# An antibody Fv against a DUF2642 protein

The starting design is an antibody Fv that uses its heavy-chain loops to sit against a DUF2642 domain-containing protein from Paenibacillaceae. All structures and binding effects here are computed predictions, and experiments might show otherwise.

Target sequence: MYQPSNISPVQSNPVQIQTVSAIDPYVVEALMRLTGRCVLLETTRGAIEGSIIDVKPDHVLLQLHSRQACVRIAEIVWTMPL

Starting design: VH: QVQLQESGPGLVKPSETLSLTCTVSGFSFTNLYIHWVRQAPGKGLEWLGVIDLDGDTDYNTPFTSRLTISVDTSKNQFSLKLSSVTAADTAVYYCARERVRALAHWGQGTLVTVSS VL: EIVLTQSPDFQSVTPKEKVTITCRASQSVGDNLHWYQQKPDQSPKLLIKHASNLASGIPSRFSGSGSGTDFTLTINSLEAEDAATYYCQQTNNDPSTFGQGTKLEIK

Predicted starting complex, target first:
Amino acid sequence: MYQPSNISPVQSNPVQIQTVSAIDPYVVEALMRLTGRCVLLETTRGAIEGSIIDVKPDHVLLQLHSRQACVRIAEIVWTMPL
Amino acid sequence: QVQLQESGPGLVKPSETLSLTCTVSGFSFTNLYIHWVRQAPGKGLEWLGVIDLDGDTDYNTPFTSRLTISVDTSKNQFSLKLSSVTAADTAVYYCARERVRALAHWGQGTLVTVSS
Amino acid sequence: EIVLTQSPDFQSVTPKEKVTITCRASQSVGDNLHWYQQKPDQSPKLLIKHASNLASGIPSRFSGSGSGTDFTLTINSLEAEDAATYYCQQTNNDPSTFGQGTKLEIK
């Protein structure tokens, strides 16, 4: 009885999935210029009004009356200063 | 075009509850803040409180035990109830819509007289 | 509670002249100070928001200035229709408060 040569199973590496960001730096820059200002943000789920506190590549932090809202930039249709 | 209209009885007896309704139309916002402000005859403006569409409220300190502000989103109506009223509560009552802290739109006001 | 003190309480003014009304806060309110005009038997009307921003539909003869504790409403050339009571309001701290009002009359 002979043993066949040792053949190691091919070790597959997991497929590396890289997230492609749909960030538009021109939109981000436009929103950053409104930091500290009162704005209307028309979102896909309705209009929201507040003061821009901070802008990140994927969201805007908005000061409302007594609380803050994190609004995804991808959900913003248009904006205007108030 | 946001429009506000106050309604309610013009006369309320002492010790009873004052009850008013503010009907709001022409809005499509996900955040809406309605304030109540009153003005005694010949006097200045007094802030009473604020409510949002979720029913979260904040009241002026002297009124915290007597004042209830509420919302019925199915009717676009905001309500004010002030219990245990006295002659000092005689005033014109306004509802007003906030636009980023400033009161941009006001109802016409309704006079409530507290008298026997 | 933040107290707002307006000055003067009352002023009689000749048309075409400049009018200045002040509002002093008992502590800093940043720029969260707003001005309203109220004519007899009418609701208040927003004039100036956030200390210096002219509200929609308000004539350019109205202006506001200041920040922190000292604020000014200016009417550069008074018109007859400007006879009214003017109120400042702070919205920086709860509870929101109003000044006692300044009544302007036309001579």
């Amino acid at each position: 009885m002979y043993q066949p040569s040792n053949i190691s199973p091919v070790q597959s590496n997991p497929v590396q999935i890289q997230t492609v960001s749909a960030i538009d730096p021109y939109v981000v820059e436009a929103l950053m210029r409104l930091t500290g200002r009162c704005v209307l943000l028309e979102t896909t789920r309705g209009a929201i009004e507040g003061s821009i506190i901070d802008v990140k590549p994927d969201h805007v932090l908005l000061q409302l009356h007594s609380r803050q809202a994190c609004v995804r930039i991808a959900e913003i249709v248009w904006t205007m200063p108030l | 075009q946001v429009q506000l209209q106050e309604s309610g009885p013009g006369l309320v007896k002492p010790s009873e509850t004052l009850s008013l309704t503010c009907t709001v139309s022409g809005f499509s916002f996900t955040n809406l803040y309605i304030h109540w402000v009153r003005q005694a005859p010949g006097k200045g403006l007094e802030w009473l409180g604020v409510i949002d569409l979720d029913g979260d409220t904040d009241y002026n300190t002297p009124f915290t035990s007597r004042l209830t502000i509420s919302v019925d989103t199915s009717k676009n109506q905001f309500s004010l109830k002030l219990s245990s009223v006295t002659a000092a509560d005689t005033a014109v009552y306004y509802c007003a819509r906030e636009r980023v802290r400033a009161l941009a739109h006001w109802g016409q006001g309704t006079l409530v007289t507290v008298s026997s | 509670e933040i107290v707002l003190t307006q000055s003067p309480d009352f002023q009689s003014v000749t048309p075409k002249e400049k009018v200045t009304i002040t509002c002093r806060a008992s502590q800093s309110v940043g720029d969260n100070l707003h001005w309203y005009q109220q004519k007899p038997d009418q609701s208040p009307k927003l004039l100036i928001k956030h200390a210096s921003n002219l509200a929609s539909g308000i004539p350019s003869r109205f202006s506001g200035s200041g920040s922190g504790t000292d604020f000014t409403l200016t009417i550069n050339s008074l018109e007859a229709e400007d006879a009214a009571t003017y109120y400042c309001q702070q919205t920086n701290n709860d509870p929101s408060t109003f000044g006692q009002g300044t009544k302007l009359e036309i001579k």

HC and LC mark the binder's heavy and light chains, each numbered sequentially rather than by an antibody convention.

CDR-H1 lies along the target strand from G46 to E49 and hydrogen-bonds to its backbone. In CDR-H3, HC R97 and R99 form salt bridges with target E49, while HC V100 rests on target C38 and G50. At a target loop, HC Y33 and E98 meet target H65, and HC D52 and D56 pair with target R67. This design is the first running best.

## The strand around target E49 and its neighbours

The first mutant carries HC F29->Y, adding a hydroxyl to a CDR-H1 ring that lies against target A47 and E49. Grafting this swap onto the running best leaves its predicted grip about the same. Tyrosine keeps both contacts and also reaches target L40, so the hydroxyl seems to fit without contributing much. The swap is not kept.

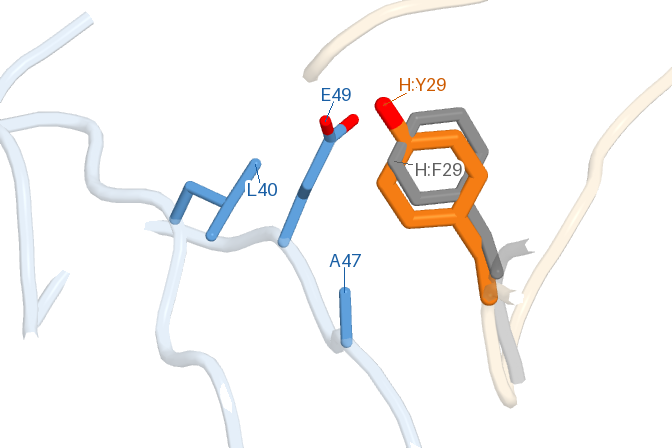
HC F29->Y near target L40, A47 and E49, with the old side chain gray, the new one orange and target residues blue. Only one of the repeated predictions is pictured each time, with dashes for its possible hydrogen bonds; the discussion ignores those that don't recur across predictions.

Next comes HC T30->R/R99->W. The threonine touches target G46 and hydrogen-bonds to the backbone of target A47; the arginine pairs with target E49 and touches target L82. With these swaps, the binder is predicted to grip worse. No reliable pose emerges, so contacts cannot explain the result, though added bulk or the removal of a partner for target E49 might. The starting design stays.

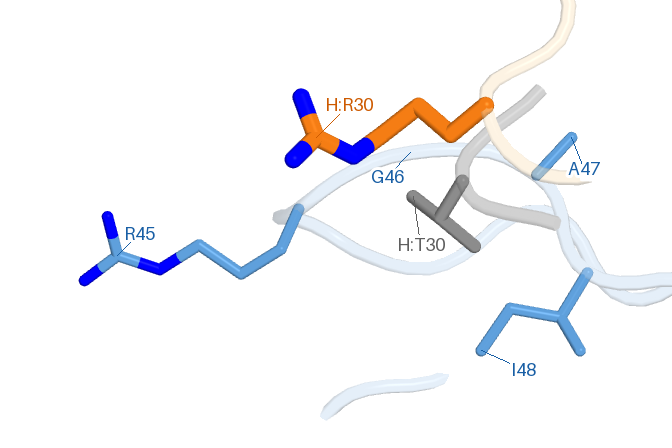
HC T30->R beside target R45, G46, A47 and I48.

HC F29->L/R99->Q replaces the ring on target A47 and E49, along with the arginine on target E49 and L82. The predicted interface is better than that of the running best, and both swaps carry forward. Leucine keeps the ring's contacts, while glutamine retains the arginine's packing and trades the salt bridge for a hydrogen bond. With HC R97 already offering a positive charge, a neutral donor may be enough for target E49, but either swap could account for the gain.

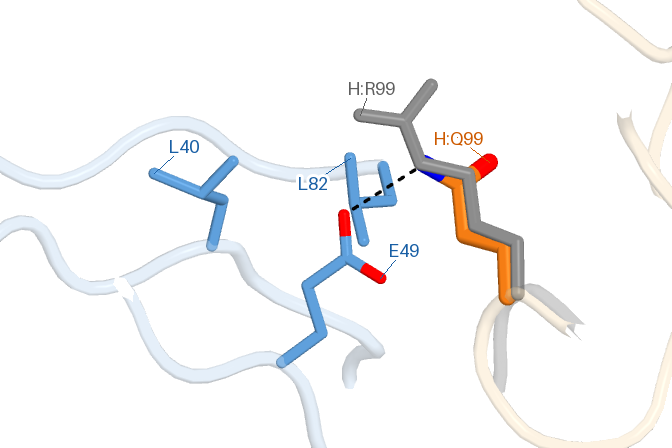
HC R99->Q with target L40, E49 and L82.

HC N31 leans on target I48 and hydrogen-bonds to the backbone of target E49, while HC V100 covers target C38, E49 and G50. The binder is altered by HC N31->Y/V100->Y. Its predicted grip is thereby greatly loosened, and the pair is dropped. The mutant cannot be placed with confidence; plausibly, one or both rings are too large for sites so close to the strand.

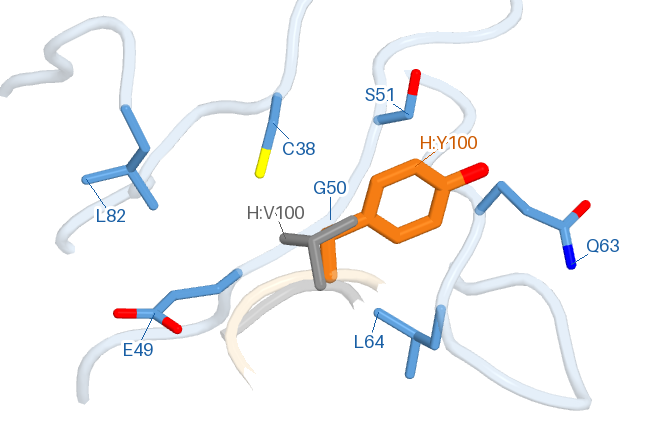
HC V100->Y among target residues including C38, E49, G50 and L82.

HC N31->M/E98->H changes the same asparagine on target I48 and E49, plus the CDR-H3 glutamate that touches and hydrogen-bonds to target H65. This mutant shows a large loss in predicted affinity and is set aside. Its pose is uncertain. Methionine cannot reproduce the amide's hydrogen bonding, and histidine removes a carboxylate, so either polar anchor may suffer.

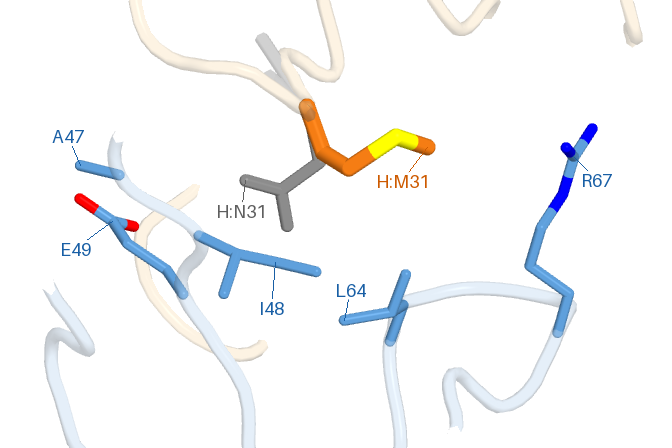
HC N31->M with target A47, I48, E49, L64 and R67.

In HC R97->T/Q99->M, both old residues engage target E49, the arginine by a salt bridge and the glutamine by a hydrogen bond. Grafting the pair onto the running best sharply loosens its modelled grip, so neither is kept. There is no trustworthy pose to inspect, but a short threonine and a nonpolar methionine would probably leave that carboxylate poorly satisfied.

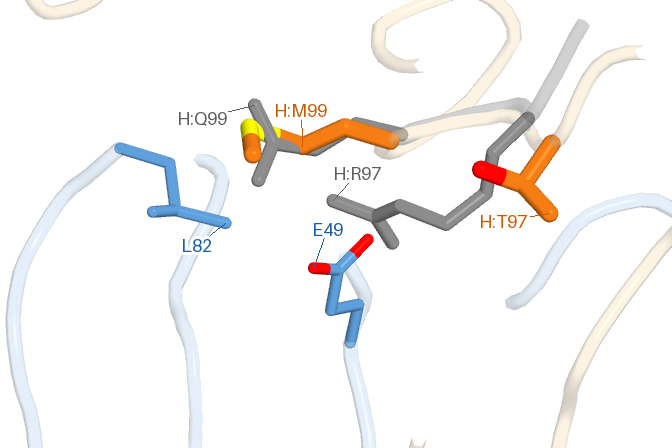
HC R97->T/Q99->M beside target E49 and L82.

## The loops at target R45 and H65

HC T30->L replaces the CDR-H1 threonine that touches target G46 and holds the backbone of target A47 through both its own backbone and its hydroxyl. With this swap, the binder is predicted to grip better, and it becomes the running best. Leucine gives up the hydroxyl's bond, keeps the backbone pairing, and lies across target R45, G46 and A47. Glycine leaves the strand surface open, and covering it more broadly appears to outweigh the lost bond.

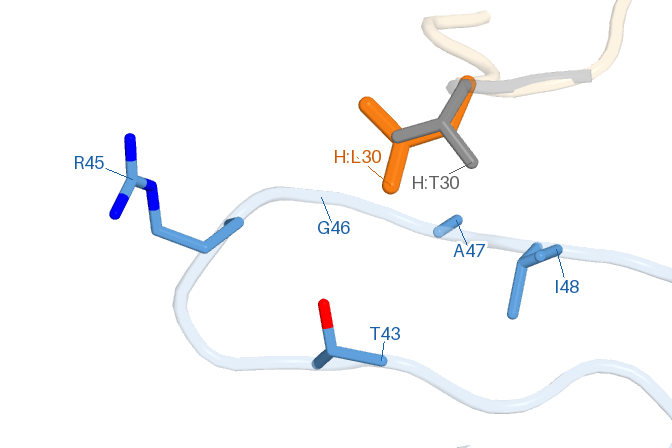
HC T30->L with target T43, R45, G46, A47 and I48.

HC R101->S/LC N92->I involves both chains. The CDR-H3 arginine hydrogen-bonds to the backbone of target H65, whereas the CDR-L3 asparagine has no lasting contact with the target. The computed interface improves on that of the running best, and both swaps are adopted. Neither new residue touches the target consistently, but LC D94 gains a hydrogen bond to target H65. Removing the long arginine may let nearby loops settle differently, although the two swaps cannot be separated here.

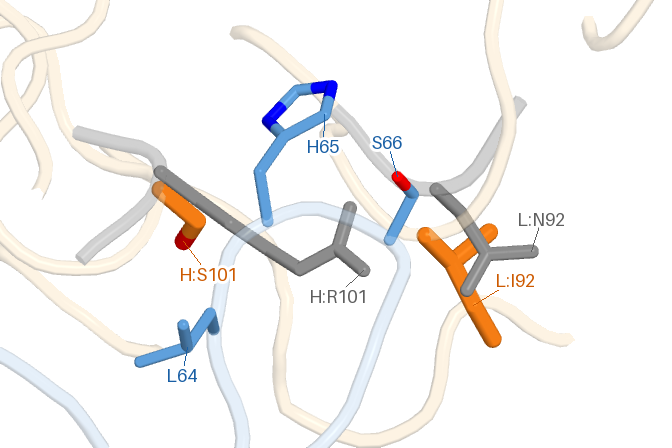
HC R101->S/LC N92->I with target L64, H65 and S66.

HC L29 now rests on target A47 and E49, and HC L30 on target R45 through A47. The binder is altered by HC L29->F/L30->I, which greatly weakens its predicted grip. Phenylalanine adds a contact with target L40; isoleucine keeps the backbone pairing but loses target R45. Branching next to the backbone may limit its reach, or the ring may fit less well despite touching more. Both leucines stay.

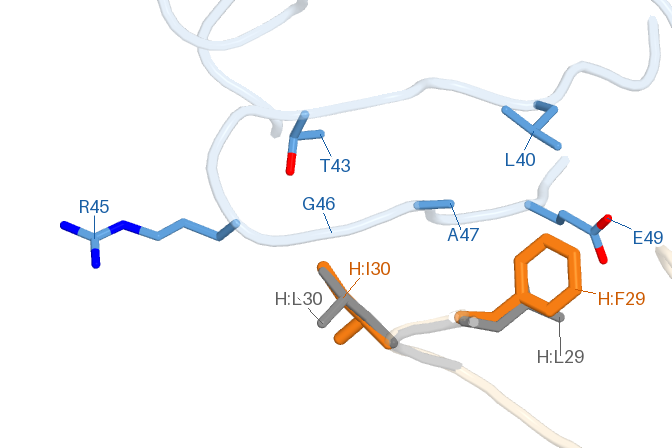
HC L29->F/L30->I with target L40, T43, R45, G46, A47 and E49.

## The surface at target E49, L82 and C38

HC Q99->L/S101->T replaces the glutamine that hydrogen-bonds to target E49 and touches target L82, along with a serine that makes no regular contact. This mutant suffers a large loss in computed affinity and is discarded. Leucine keeps the packing, threonine meets target H65, and LC K49 reaches target C38. However, the hydrogen bonds from HC position 99 to target E49 and from LC D94 to target H65 disappear. The added packing apparently cannot replace them.

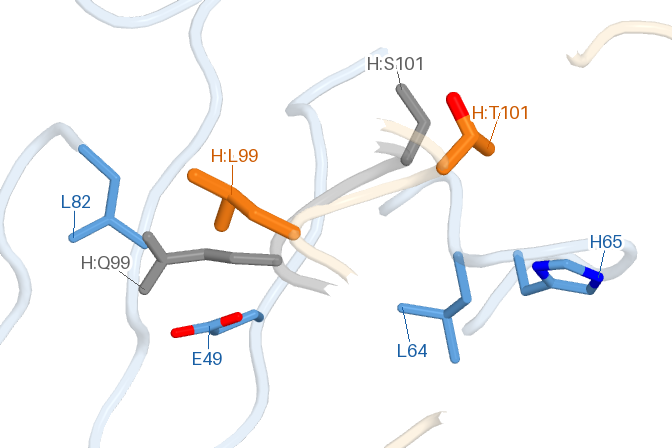
HC Q99->L/S101->T with target E49, L64, H65 and L82.

HC L30->T/Q99->R returns two starting residues, replacing the leucine across target R45 through A47 and the glutamine on target E49 and L82. Grafting them onto the running best loosens its predicted grip considerably, and they are not retained. Arginine regains its salt bridge and HC N31 picks up contact with target E49, but threonine only touches target A47, without the backbone pairing. A shift of CDR-H1 along the strand may be the cost, though either swap could cause it.

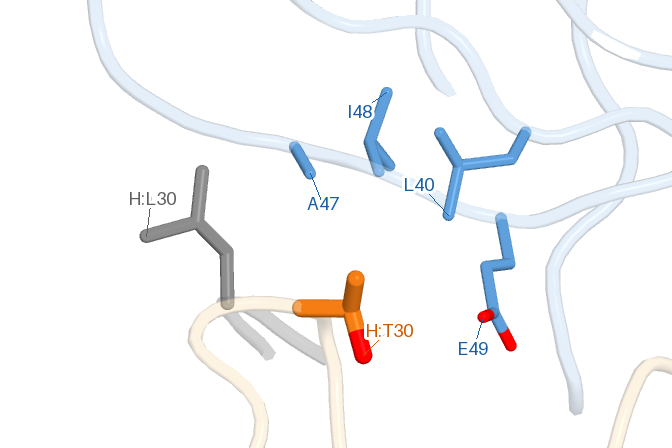
HC L30->T near target L40, A47, I48 and E49, with the old binder overlaid on the new pose.

HC Q99->L alone removes the amide that bonds to target E49 beside target L82. With this single swap, the binder is expected to grip far worse, so glutamine remains. Leucine touches only target L82, and HC V100 also loses contact with target E49. This swap is thus sufficient for a large predicted loss, probably because the carboxylate needs a hydrogen-bond donor here, which glutamine or arginine can supply.

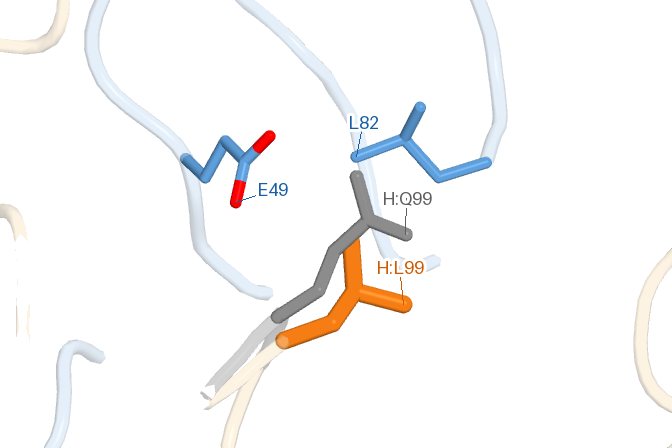
HC Q99->L beside target E49 and L82.

HC V100->I/LC H50->L enlarges the valine over target C38, E49 and G50 and replaces a CDR-L2 histidine that just grazes target C38. The predicted interface is far worse than that of the running best, which stands. Isoleucine keeps the valine's contacts and adds target L82, leucine still only brushes target C38, and HC S28 gains a backbone hydrogen bond with target A47. These contacts do not explain the loss.

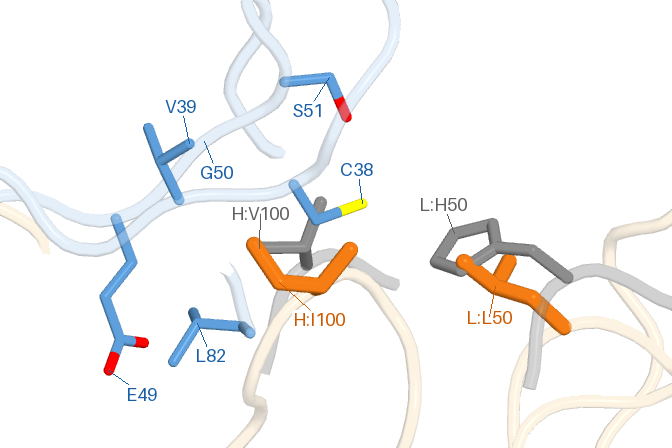
HC V100->I/LC H50->L with target C38, V39, E49, G50, S51 and L82.

## Polar contacts at target R45, R67 and H65

HC L30 covers target R45 through A47, and HC D52 in CDR-H2 forms a salt bridge with target R67. The binder is altered by HC L30->H/D52->Q. Its modelled grip becomes much looser, and the pair is left behind. Histidine keeps the backbone pairing and hydrogen-bonds to the backbone of target R45, but no longer packs against target A47. Glutamine hardly reaches target R67. The missing charge pair is a plausible cause, though losing leucine may also matter.

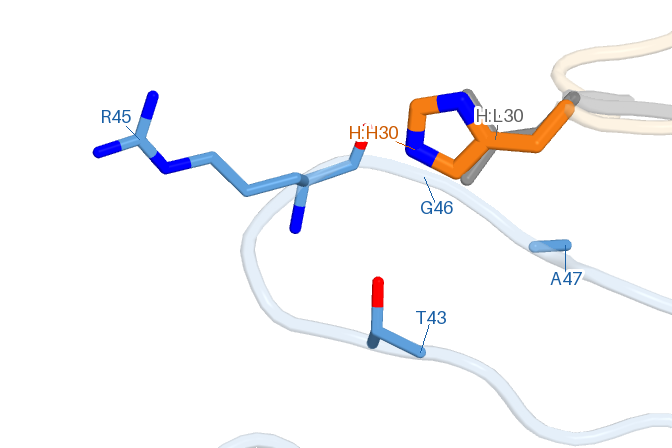
HC L30->H with target T43, R45, G46 and A47.

HC E98->V replaces the glutamate that lies against target H65 and hydrogen-bonds to it. This mutant shows a steep drop in predicted affinity, so glutamate stays. Valine still touches target H65, now joined by HC H35, but the hydrogen bond is gone. HC Q99 and V100 also lose their contacts with target E49, suggesting that the glutamate helps position the whole CDR-H3 loop.

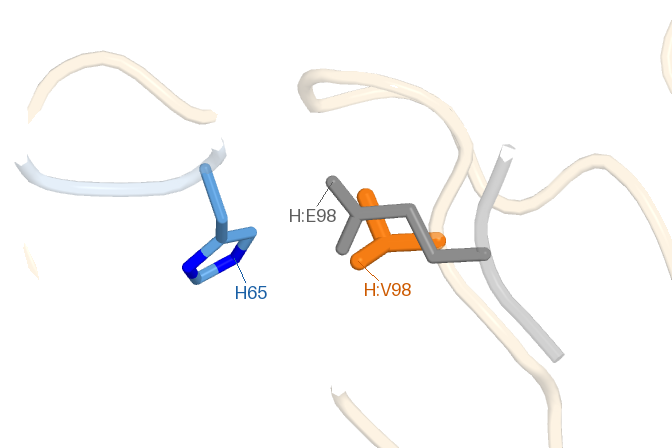
HC E98->V beside target H65.

## The whole interface

The best design carries HC F29->L/T30->L/R99->Q/R101->S and LC N92->I. It is predicted to bind far better than the start, with moderate confidence in the modelled interface.

Final design: VH: QVQLQESGPGLVKPSETLSLTCTVSGFSLLNLYIHWVRQAPGKGLEWLGVIDLDGDTDYNTPFTSRLTISVDTSKNQFSLKLSSVTAADTAVYYCAREQVSALAHWGQGTLVTVSS VL: EIVLTQSPDFQSVTPKEKVTITCRASQSVGDNLHWYQQKPDQSPKLLIKHASNLASGIPSRFSGSGSGTDFTLTINSLEAEDAATYYCQQTINDPSTFGQGTKLEIK

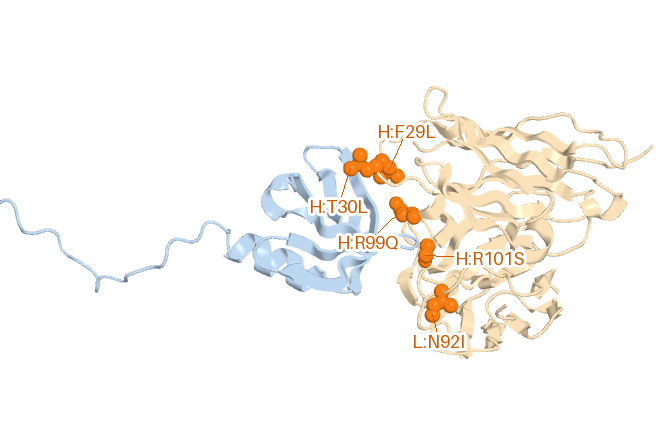
The final complex, with the target pale blue, the binder pale orange and side chains that differ from the start as orange spheres.

Along the target strand, the predictions favor backbone pairing with target A47, leucines at HC 29 and 30, and a small amide at HC 31 to bond to the backbone of target E49. Around that glutamate's side chain, they favor a positive HC R97, a neutral donor in HC Q99 and a compact HC V100. At the target loop, they favor acidic partners: HC E98 and LC D94 for target H65, with HC Y33 and V50 packed alongside, and HC D52 for target R67. HC S101 and LC I92 are supported only as a pair.

The clearest swaps to avoid are aliphatic replacements for HC E98 and Q99, each predicted to be costly alone. Paired swaps also caution, less directly, against extra bulk at HC 31 and 100, replacing leucine at HC 30, and removing the charges at HC 52 and 97. In these predictions, extra packing helps along the strand but does not make up for lost hydrogen bonds to the side chains of target E49 and H65.